Interviewer: What surface does the binder cover? The target is a sporulation repeat-containing protein from the Pseudomonas syringae group, possibly a single domain of it: MDANGLSISWSVQLASMSNRANADNLQKTLRTQGYNAYIRTADGVNRVFVGPLIERAEADRLRDQLDKQQKLKGIVVRFQPERG

The starting design is a 94-residue minibinder: SDTKDDKKLLKKLIRIFRKELKKAKKKGKSISKSVLKSFASKLLRLIKRTGINDDVPVPSASDYAEDTAEELDEFSKNIQDVLDELEEELEKLQ

A model of the two together, with the target as the first chain:
Amino acid sequence: MDANGLSISWSVQLASMSNRANADNLQKTLRTQGYNAYIRTADGVNRVFVGPLIERAEADRLRDQLDKQQKLKGIVVRFQPERG
Amino acid sequence: SDTKDDKKLLKKLIRIFRKELKKAKKKGKSISKSVLKSFASKLLRLIKRTGINDDVPVPSASDYAEDTAEELDEFSKNIQDVLDELEEELEKLQ
Repeated sequence: MDANGLSISWSVQLASMSNRANADNLQKTLRTQGYNAYIRTADGVNRVFVGPLIERAEADRLRDQLDKQQKLKGIVVRFQPERG
Repeated sequence: SDTKDDKKLLKKLIRIFRKELKKAKKKGKSISKSVLKSFASKLLRLIKRTGINDDVPVPSASDYAEDTAEELDEFSKNIQDVLDELEEELEKLQ
């Protein structure tokens, strides 16, 4: 549990793009292929993620799958819920 | 866009990062979050300067809410992966 009472989970970050339209296109492509893709924008950077997954090992396998199948090299990061 | 200057900056960042990693391993500790945050910021600026737009996923300090050794080691690994990717991309720019 994190400090807010939320379960720890993991996402694969695939990009840090300054161009929002490019991030939107990547998200749409990933969603068409069945991946749960989302975008977080902060400090002028649009970060594209796939996840979240409950177990870190699932995120590791997803990262490897994305590298092999989509040629998208990602990093596994802790999921940050959107502020609301 | 001066590719030679970008490559020099990247090589400098790699050398500094390796020194920090070696220093931390020597002490049985992880690189501090503030140092890793500084690297992430410098890497984002390098990516923006080189015009690599579709690019390398640079981690944020906010991705590592706990300052445990495990989270800091993961942050360090992800920074190393970015450095490796940028080196590869900049070698393609001649």

Designer: It mostly covers the target's strands and neighbouring loops. A binder loop lies against target Gln13 to Met17 and Ile75, while binder helix 3 reaches target Arg56 and Lys73. All structures and binding outcomes here are computed, not measured.

Interviewer: The first candidate changes the binder's proline 57 to arginine. How does it fare?

Designer: It is predicted to bind worse than the starting design, our baseline. This loop proline nestles against target Gln13, Leu14, Ala15, Gly74 and Ile75. Arginine yields no reliable pose, perhaps because a long, charged chain suits that close fit poorly.

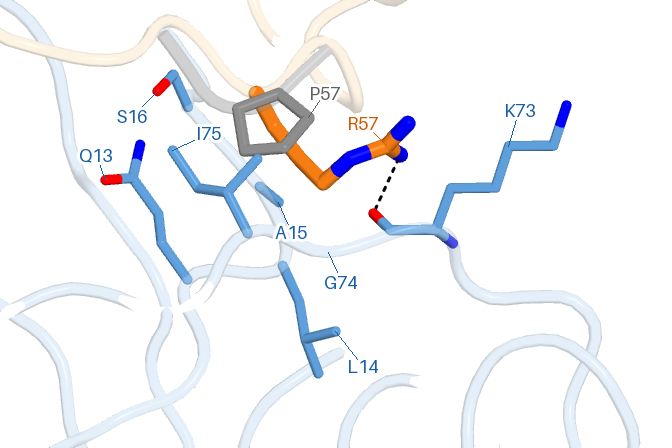
Proline 57 to arginine near target Gln13, Leu14 and Ile75, with the old side chain gray, the new one orange and target residues blue. These views use one predicted model apiece and draw its polar contacts as dashes; some don't hold up in repeat predictions, and the text doesn't count them.

Interviewer: And glutamate 74 to tryptophan, in helix 3?

Designer: Predicted affinity decreases. Glutamate forms a salt bridge with target Arg56, which a bulky, neutral ring cannot do, and the binder's placement becomes uncertain.

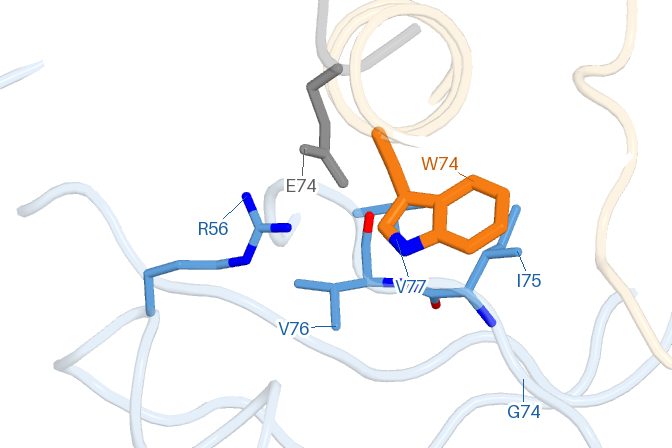
Glutamate 74 to tryptophan, laid onto the earlier pose, near target Arg56 and Val76.

Interviewer: What about aspartate 55 to lysine, in the loop?

Designer: That is a predicted gain, and it becomes the baseline. Aspartate only grazes target Leu14, Ala15 and Met17, whereas lysine rests against Met17. Its long hydrocarbon stem probably suits methionine, outweighing the loss of binder Asp54's hydrogen bond to target Asn22.

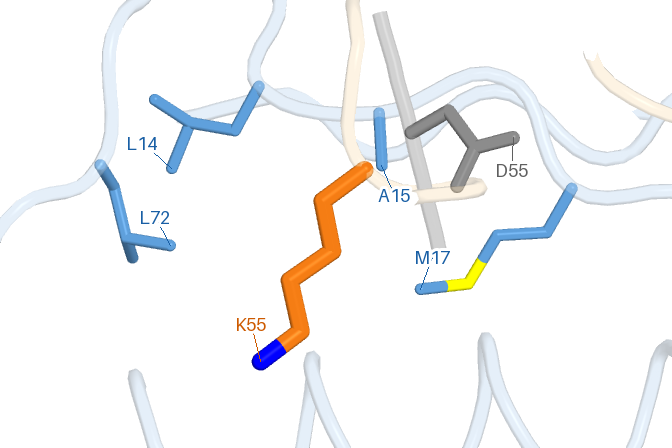
Aspartate 55 to lysine beside target Leu14, Ala15 and Met17.

Interviewer: Serine 62 to asparagine, in the same loop?

Designer: Predicted affinity is essentially unchanged, so serine stays. Its backbone hydrogen bond to target Gln80 disappears and asparagine finds no lasting partner, suggesting that the bond is dispensable.

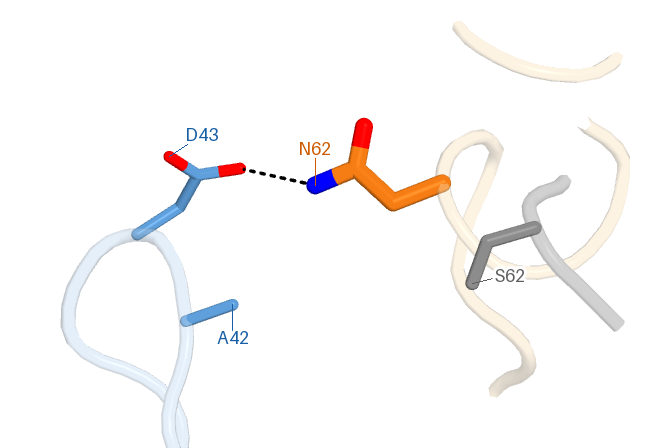
Serine 62 to asparagine, with target Ala42 and Asp43.

Interviewer: What does valine 56 to serine do?

Designer: It brings a large predicted loss. Valine only brushes target Ala15 and Ser16, yet serine leaves no dependable pose. Those light contacts don't explain it; valine's branched side chain may help shape the loop.

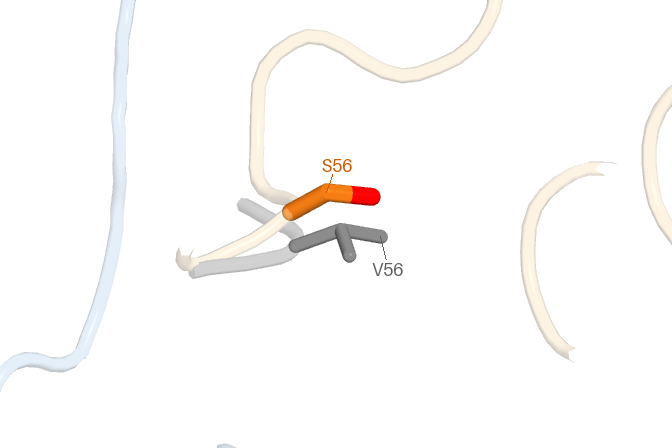
Valine 56 to serine, with no target residue close enough to draw.

Interviewer: And valine 56 to tyrosine?

Designer: This candidate is inferior by the score, again without a trustworthy pose. Since both a small polar group and a large ring fall short, I infer that compact, nonpolar valine suits the loop. It stays.

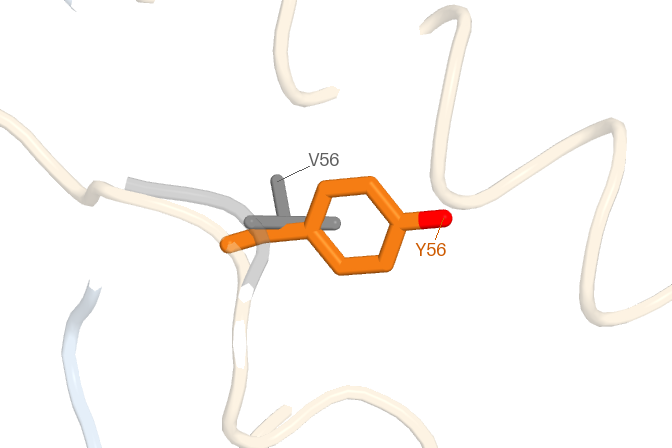
Valine 56 to tyrosine, with no target residue within drawing range.

Interviewer: How about the loop's tyrosine 64 to glutamate?

Designer: It is predicted to bind worse, and its pose is unresolved. Tyrosine makes only glancing contact with target Val77, too little to account for that. The ring may support the binder's own structure.

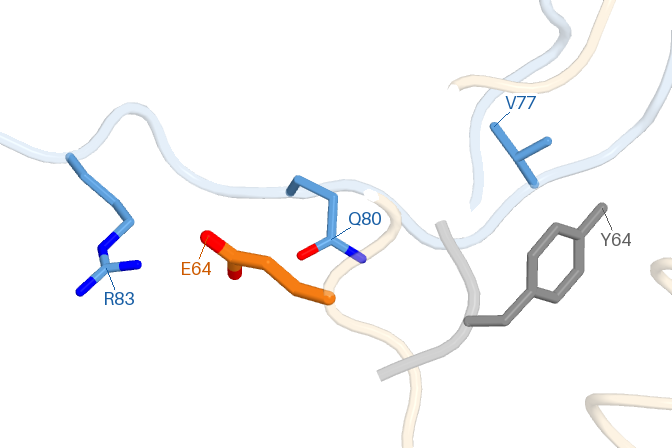
Tyrosine 64 to glutamate, laid onto the earlier pose, near target Val77, Gln80 and Arg83.

Interviewer: What happens with glutamate 74 to aspartate?

Designer: Predicted affinity increases, making this the baseline. The shorter acid keeps the salt bridge to target Arg56. Binder Asn78 gains a hydrogen bond to target Val76's backbone, and binder Glu88 a salt bridge to target Lys73. Meanwhile, binder Lys48 and Ser62 lose contacts with target Ser18 and Gln80, respectively. The benefit may come from this resettling.

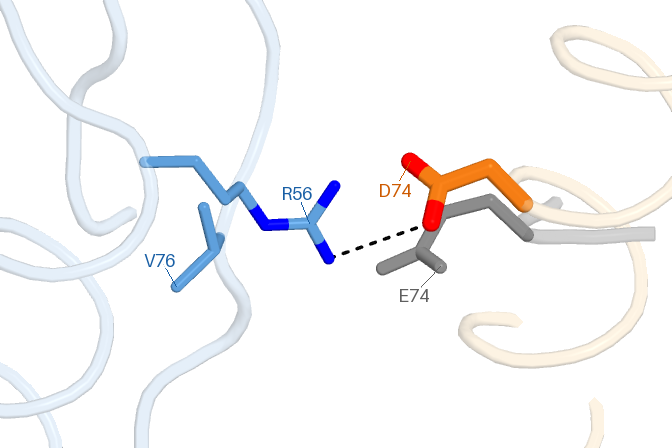
Glutamate 74 to aspartate beside target Arg56 and Val76.

Interviewer: And glutamate 71 to aspartate, also in helix 3?

Designer: The two are about level by the score, so glutamate remains. Either acid forms a salt bridge with target Arg78, so length seems unimportant here.

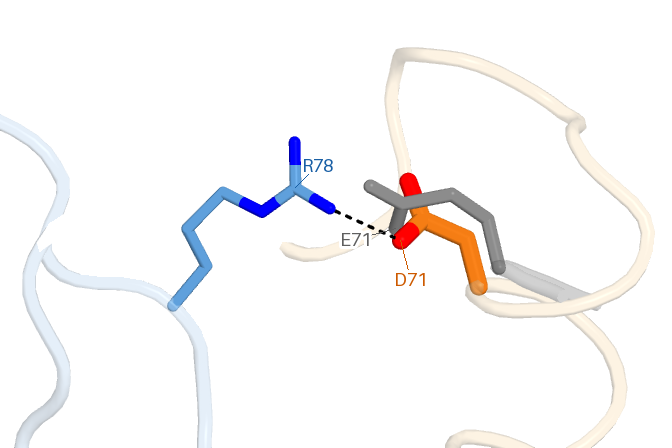
Glutamate 71 to aspartate beside target Arg78.

Interviewer: What about proline 57 to phenylalanine?

Designer: Predicted affinity decreases sharply. Proline's fit between target Gln13 and Ile75 gives way to an uncertain pose. Being nonpolar is apparently not enough: phenylalanine is larger and lacks proline's restraint on the backbone.

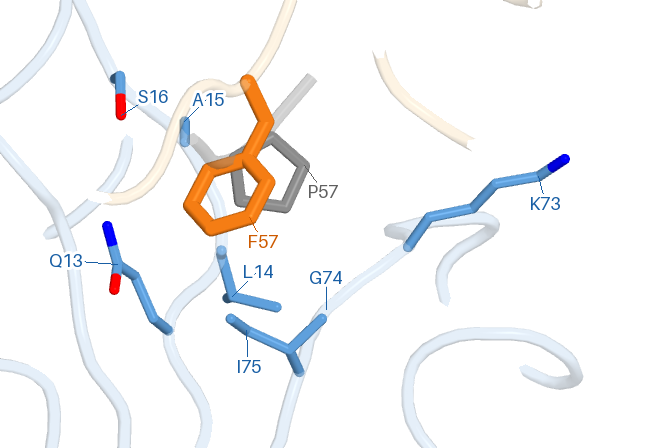
Proline 57 to phenylalanine near target Gln13, Leu14 and Ile75.

Interviewer: Glutamate 85 to methionine, in helix 3?

Designer: This candidate is superior by the score and becomes the baseline. Glutamate's starting salt bridge with target Lys73 is by now just a packing contact. Methionine packs there too, and its nonpolar chain plausibly suits the lysine's hydrocarbon stem better.

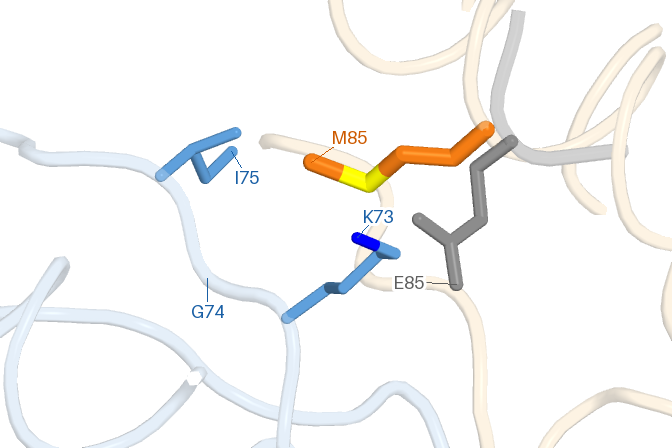
Glutamate 85 to methionine near target Lys73, Gly74 and Ile75.

Interviewer: How does the loop's proline 59 to serine compare?

Designer: It is predicted to bind much worse. Proline sits against target Ile75, while serine holds no stable contact. The binder shifts, and its Asp54 leaves target Met17. Proline probably supplies both a nonpolar surface and loop stiffness.

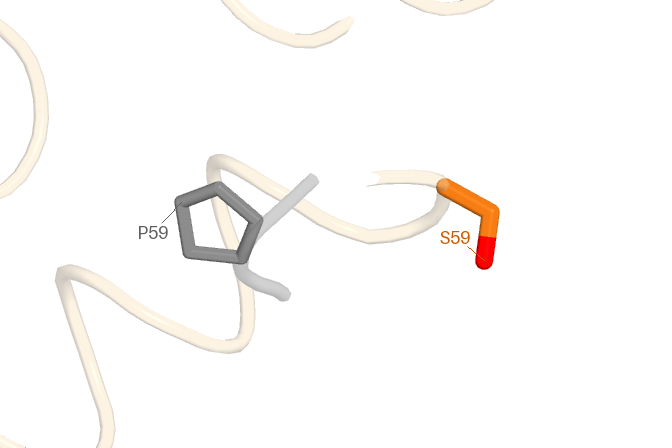
Proline 59 to serine, with the old binder laid onto the new pose and no target residue near enough to draw.

Interviewer: And aspartate 74 to asparagine?

Designer: There is no clear predicted change, so aspartate stays. Hydrogen bonds to target Arg56 and the backbone of target Val76 replace the salt bridge. A neutral polar group can apparently stand in for the charge.

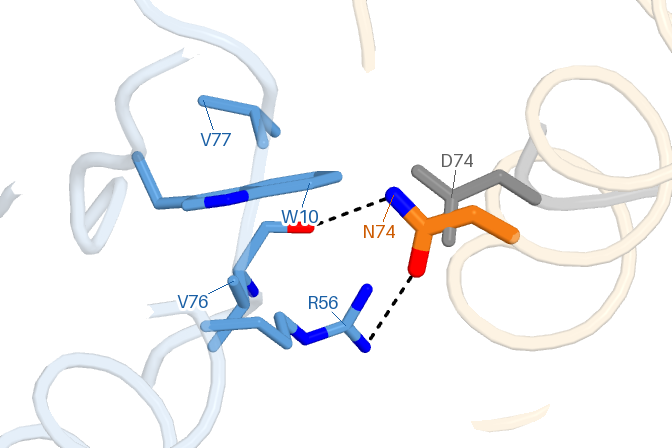
Aspartate 74 to asparagine near target Arg56 and Val76.

Interviewer: What about taking aspartate 74 to glutamate again?

Designer: It is predicted to bind about as well, and aspartate is kept. The salt bridge to target Arg56 persists, and binder Glu66 gains contact with target Ala3. Aspartate's earlier advantage may therefore depend on the surrounding sequence, which now includes Met85.

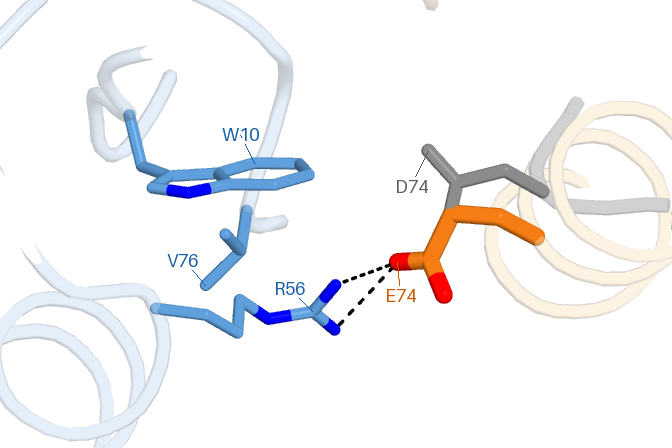
Aspartate 74 to glutamate near target Trp10, Arg56 and Val76.

Interviewer: Glutamate 88 to methionine, further along that helix?

Designer: Predicted affinity holds steady, and the baseline stands. Both side chains now only skim target Lys73, so this position probably contributes little.

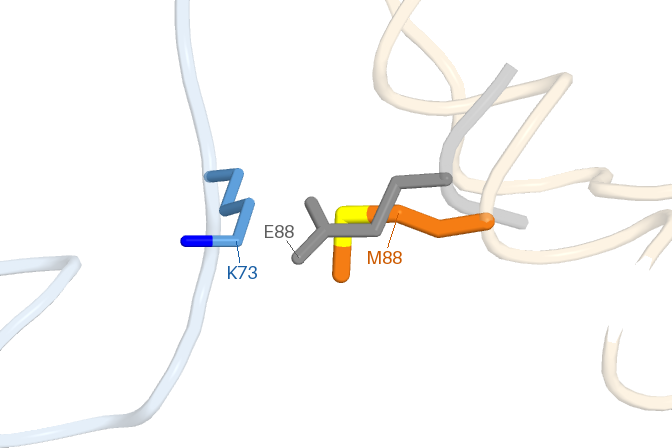
Glutamate 88 to methionine near target Lys73.

Interviewer: What does proline 57 to asparagine give?

Designer: A large predicted loss. Asparagine lies against target Gln13, Leu14 and Ala15 and hydrogen bonds to the backbones of target Leu14, Ala15 and Lys73, but gives up proline's packing on Gly74 and Ile75. Added hydrogen bonds seem a poor exchange for a compact, rigid ring.

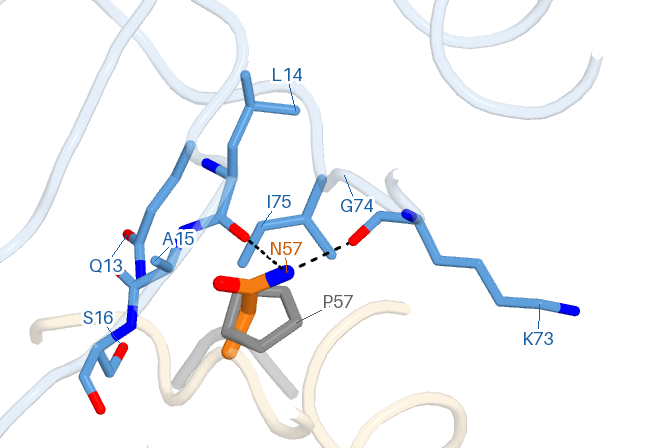
Proline 57 to asparagine among target Leu14, Ala15, Lys73 and Ile75.

Interviewer: And glutamate 71 to leucine?

Designer: This one is inferior by the score. Leucine still touches target Arg78 but cannot form the salt bridge. As aspartate is tolerated, the negative charge is probably what counts.

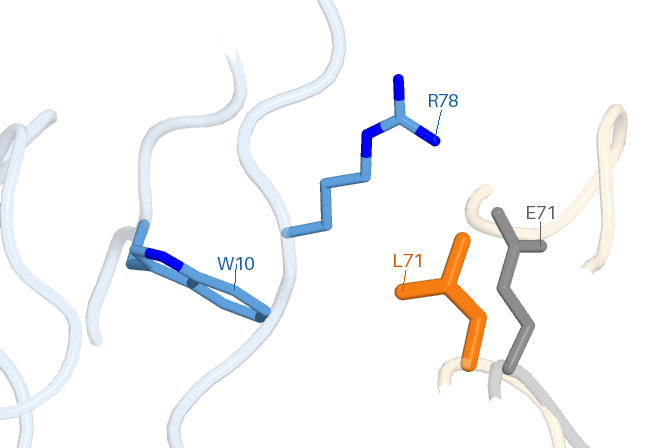
Glutamate 71 to leucine near target Trp10 and Arg78.

Interviewer: What about lysine 48 to phenylalanine, in helix 2?

Designer: It is predicted to bind better and becomes the baseline. Lysine only grazes target Ser18, Asp43, Gly44 and Val45, whereas phenylalanine settles against Met17, Ser18 and Val45. Covering that largely nonpolar patch seems to outweigh the loss of binder Asn53's hydrogen bond to Ser18.

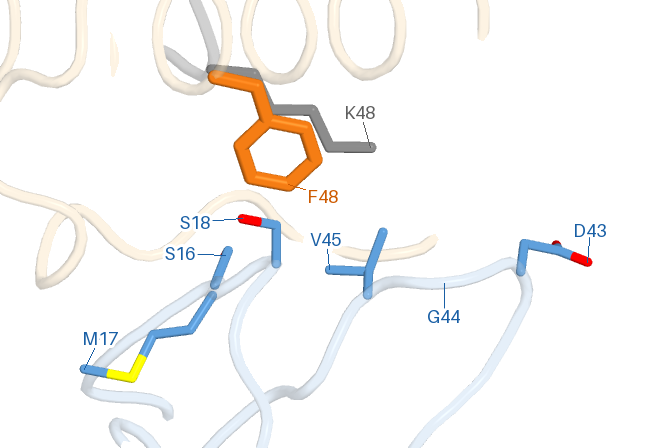
Lysine 48 to phenylalanine near target Met17, Ser18 and Val45.

Interviewer: And the loop's aspartate 63 to serine?

Designer: Predicted affinity decreases greatly, so aspartate stays. It packs against target Val77, while serine merely brushes Val77, Arg78 and Gln80. Binder Leu44 also loses target Val45, and binder Phe48 loses Met17 and Ser18, suggesting that Asp63 helps seat the wider interface.

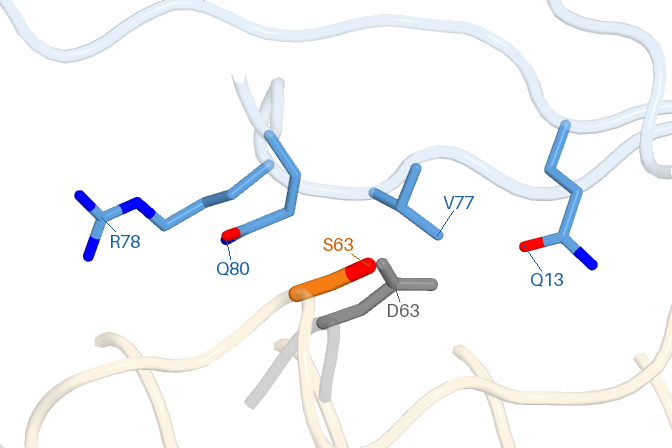
Aspartate 63 to serine near target Val77, Arg78 and Gln80.

Interviewer: Which design is best overall?

Designer: The one combining lysine 48 to phenylalanine, aspartate 55 to lysine, glutamate 74 to aspartate and glutamate 85 to methionine. It is predicted to bind far better than the start, with a confidently modelled interface. Its sequence is: SDTKDDKKLLKKLIRIFRKELKKAKKKGKSISKSVLKSFASKLLRLIFRTGINDKVPVPSASDYAEDTAEELDDFSKNIQDVLDMLEEELEKLQ

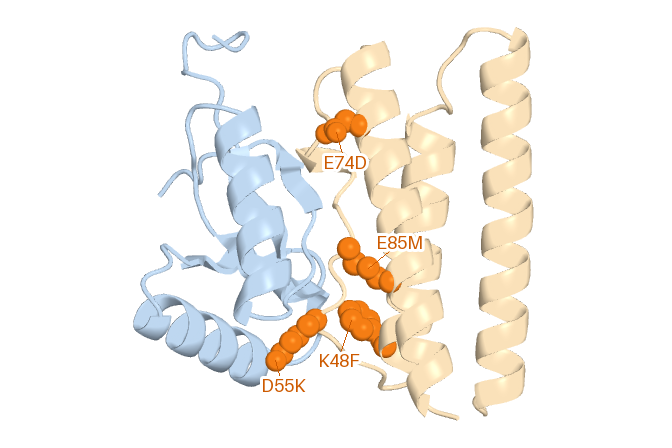
The final complex, with the target pale blue, the binder pale orange and side chains that differ from the start as orange spheres.

Interviewer: So what does this target want from a binder?

Designer: The predictions favor a firmly shaped loop along its strands. Binder Pro57 fits between target Gln13 to Ala15 and Ile75, with Pro59 also on Ile75. Backbone hydrogen bonds link binder Val56 to target Ser16, and binder Val58 to target Gln13, Ser16 and Arg47. Binder Asp63 belongs against target Val77, and binder Asn78 against target Ile75 and Val76.

Around that loop, they favor hydrocarbon contact: binder Leu44 and Phe48 over target Val45, Phe48 and the stem of Lys55 toward target Met17, and binder Met85 along target Lys73. The target's arginines call for polar partners, with an acid at binder position 71 for Arg78, and an acid or asparagine at 74 for Arg56.

They disfavor replacing either proline, shrinking Asp63 to serine, or offering those arginines a hydrophobic side chain. Binder Val56 and Tyr64 are also best kept, however little their side chains touch the target.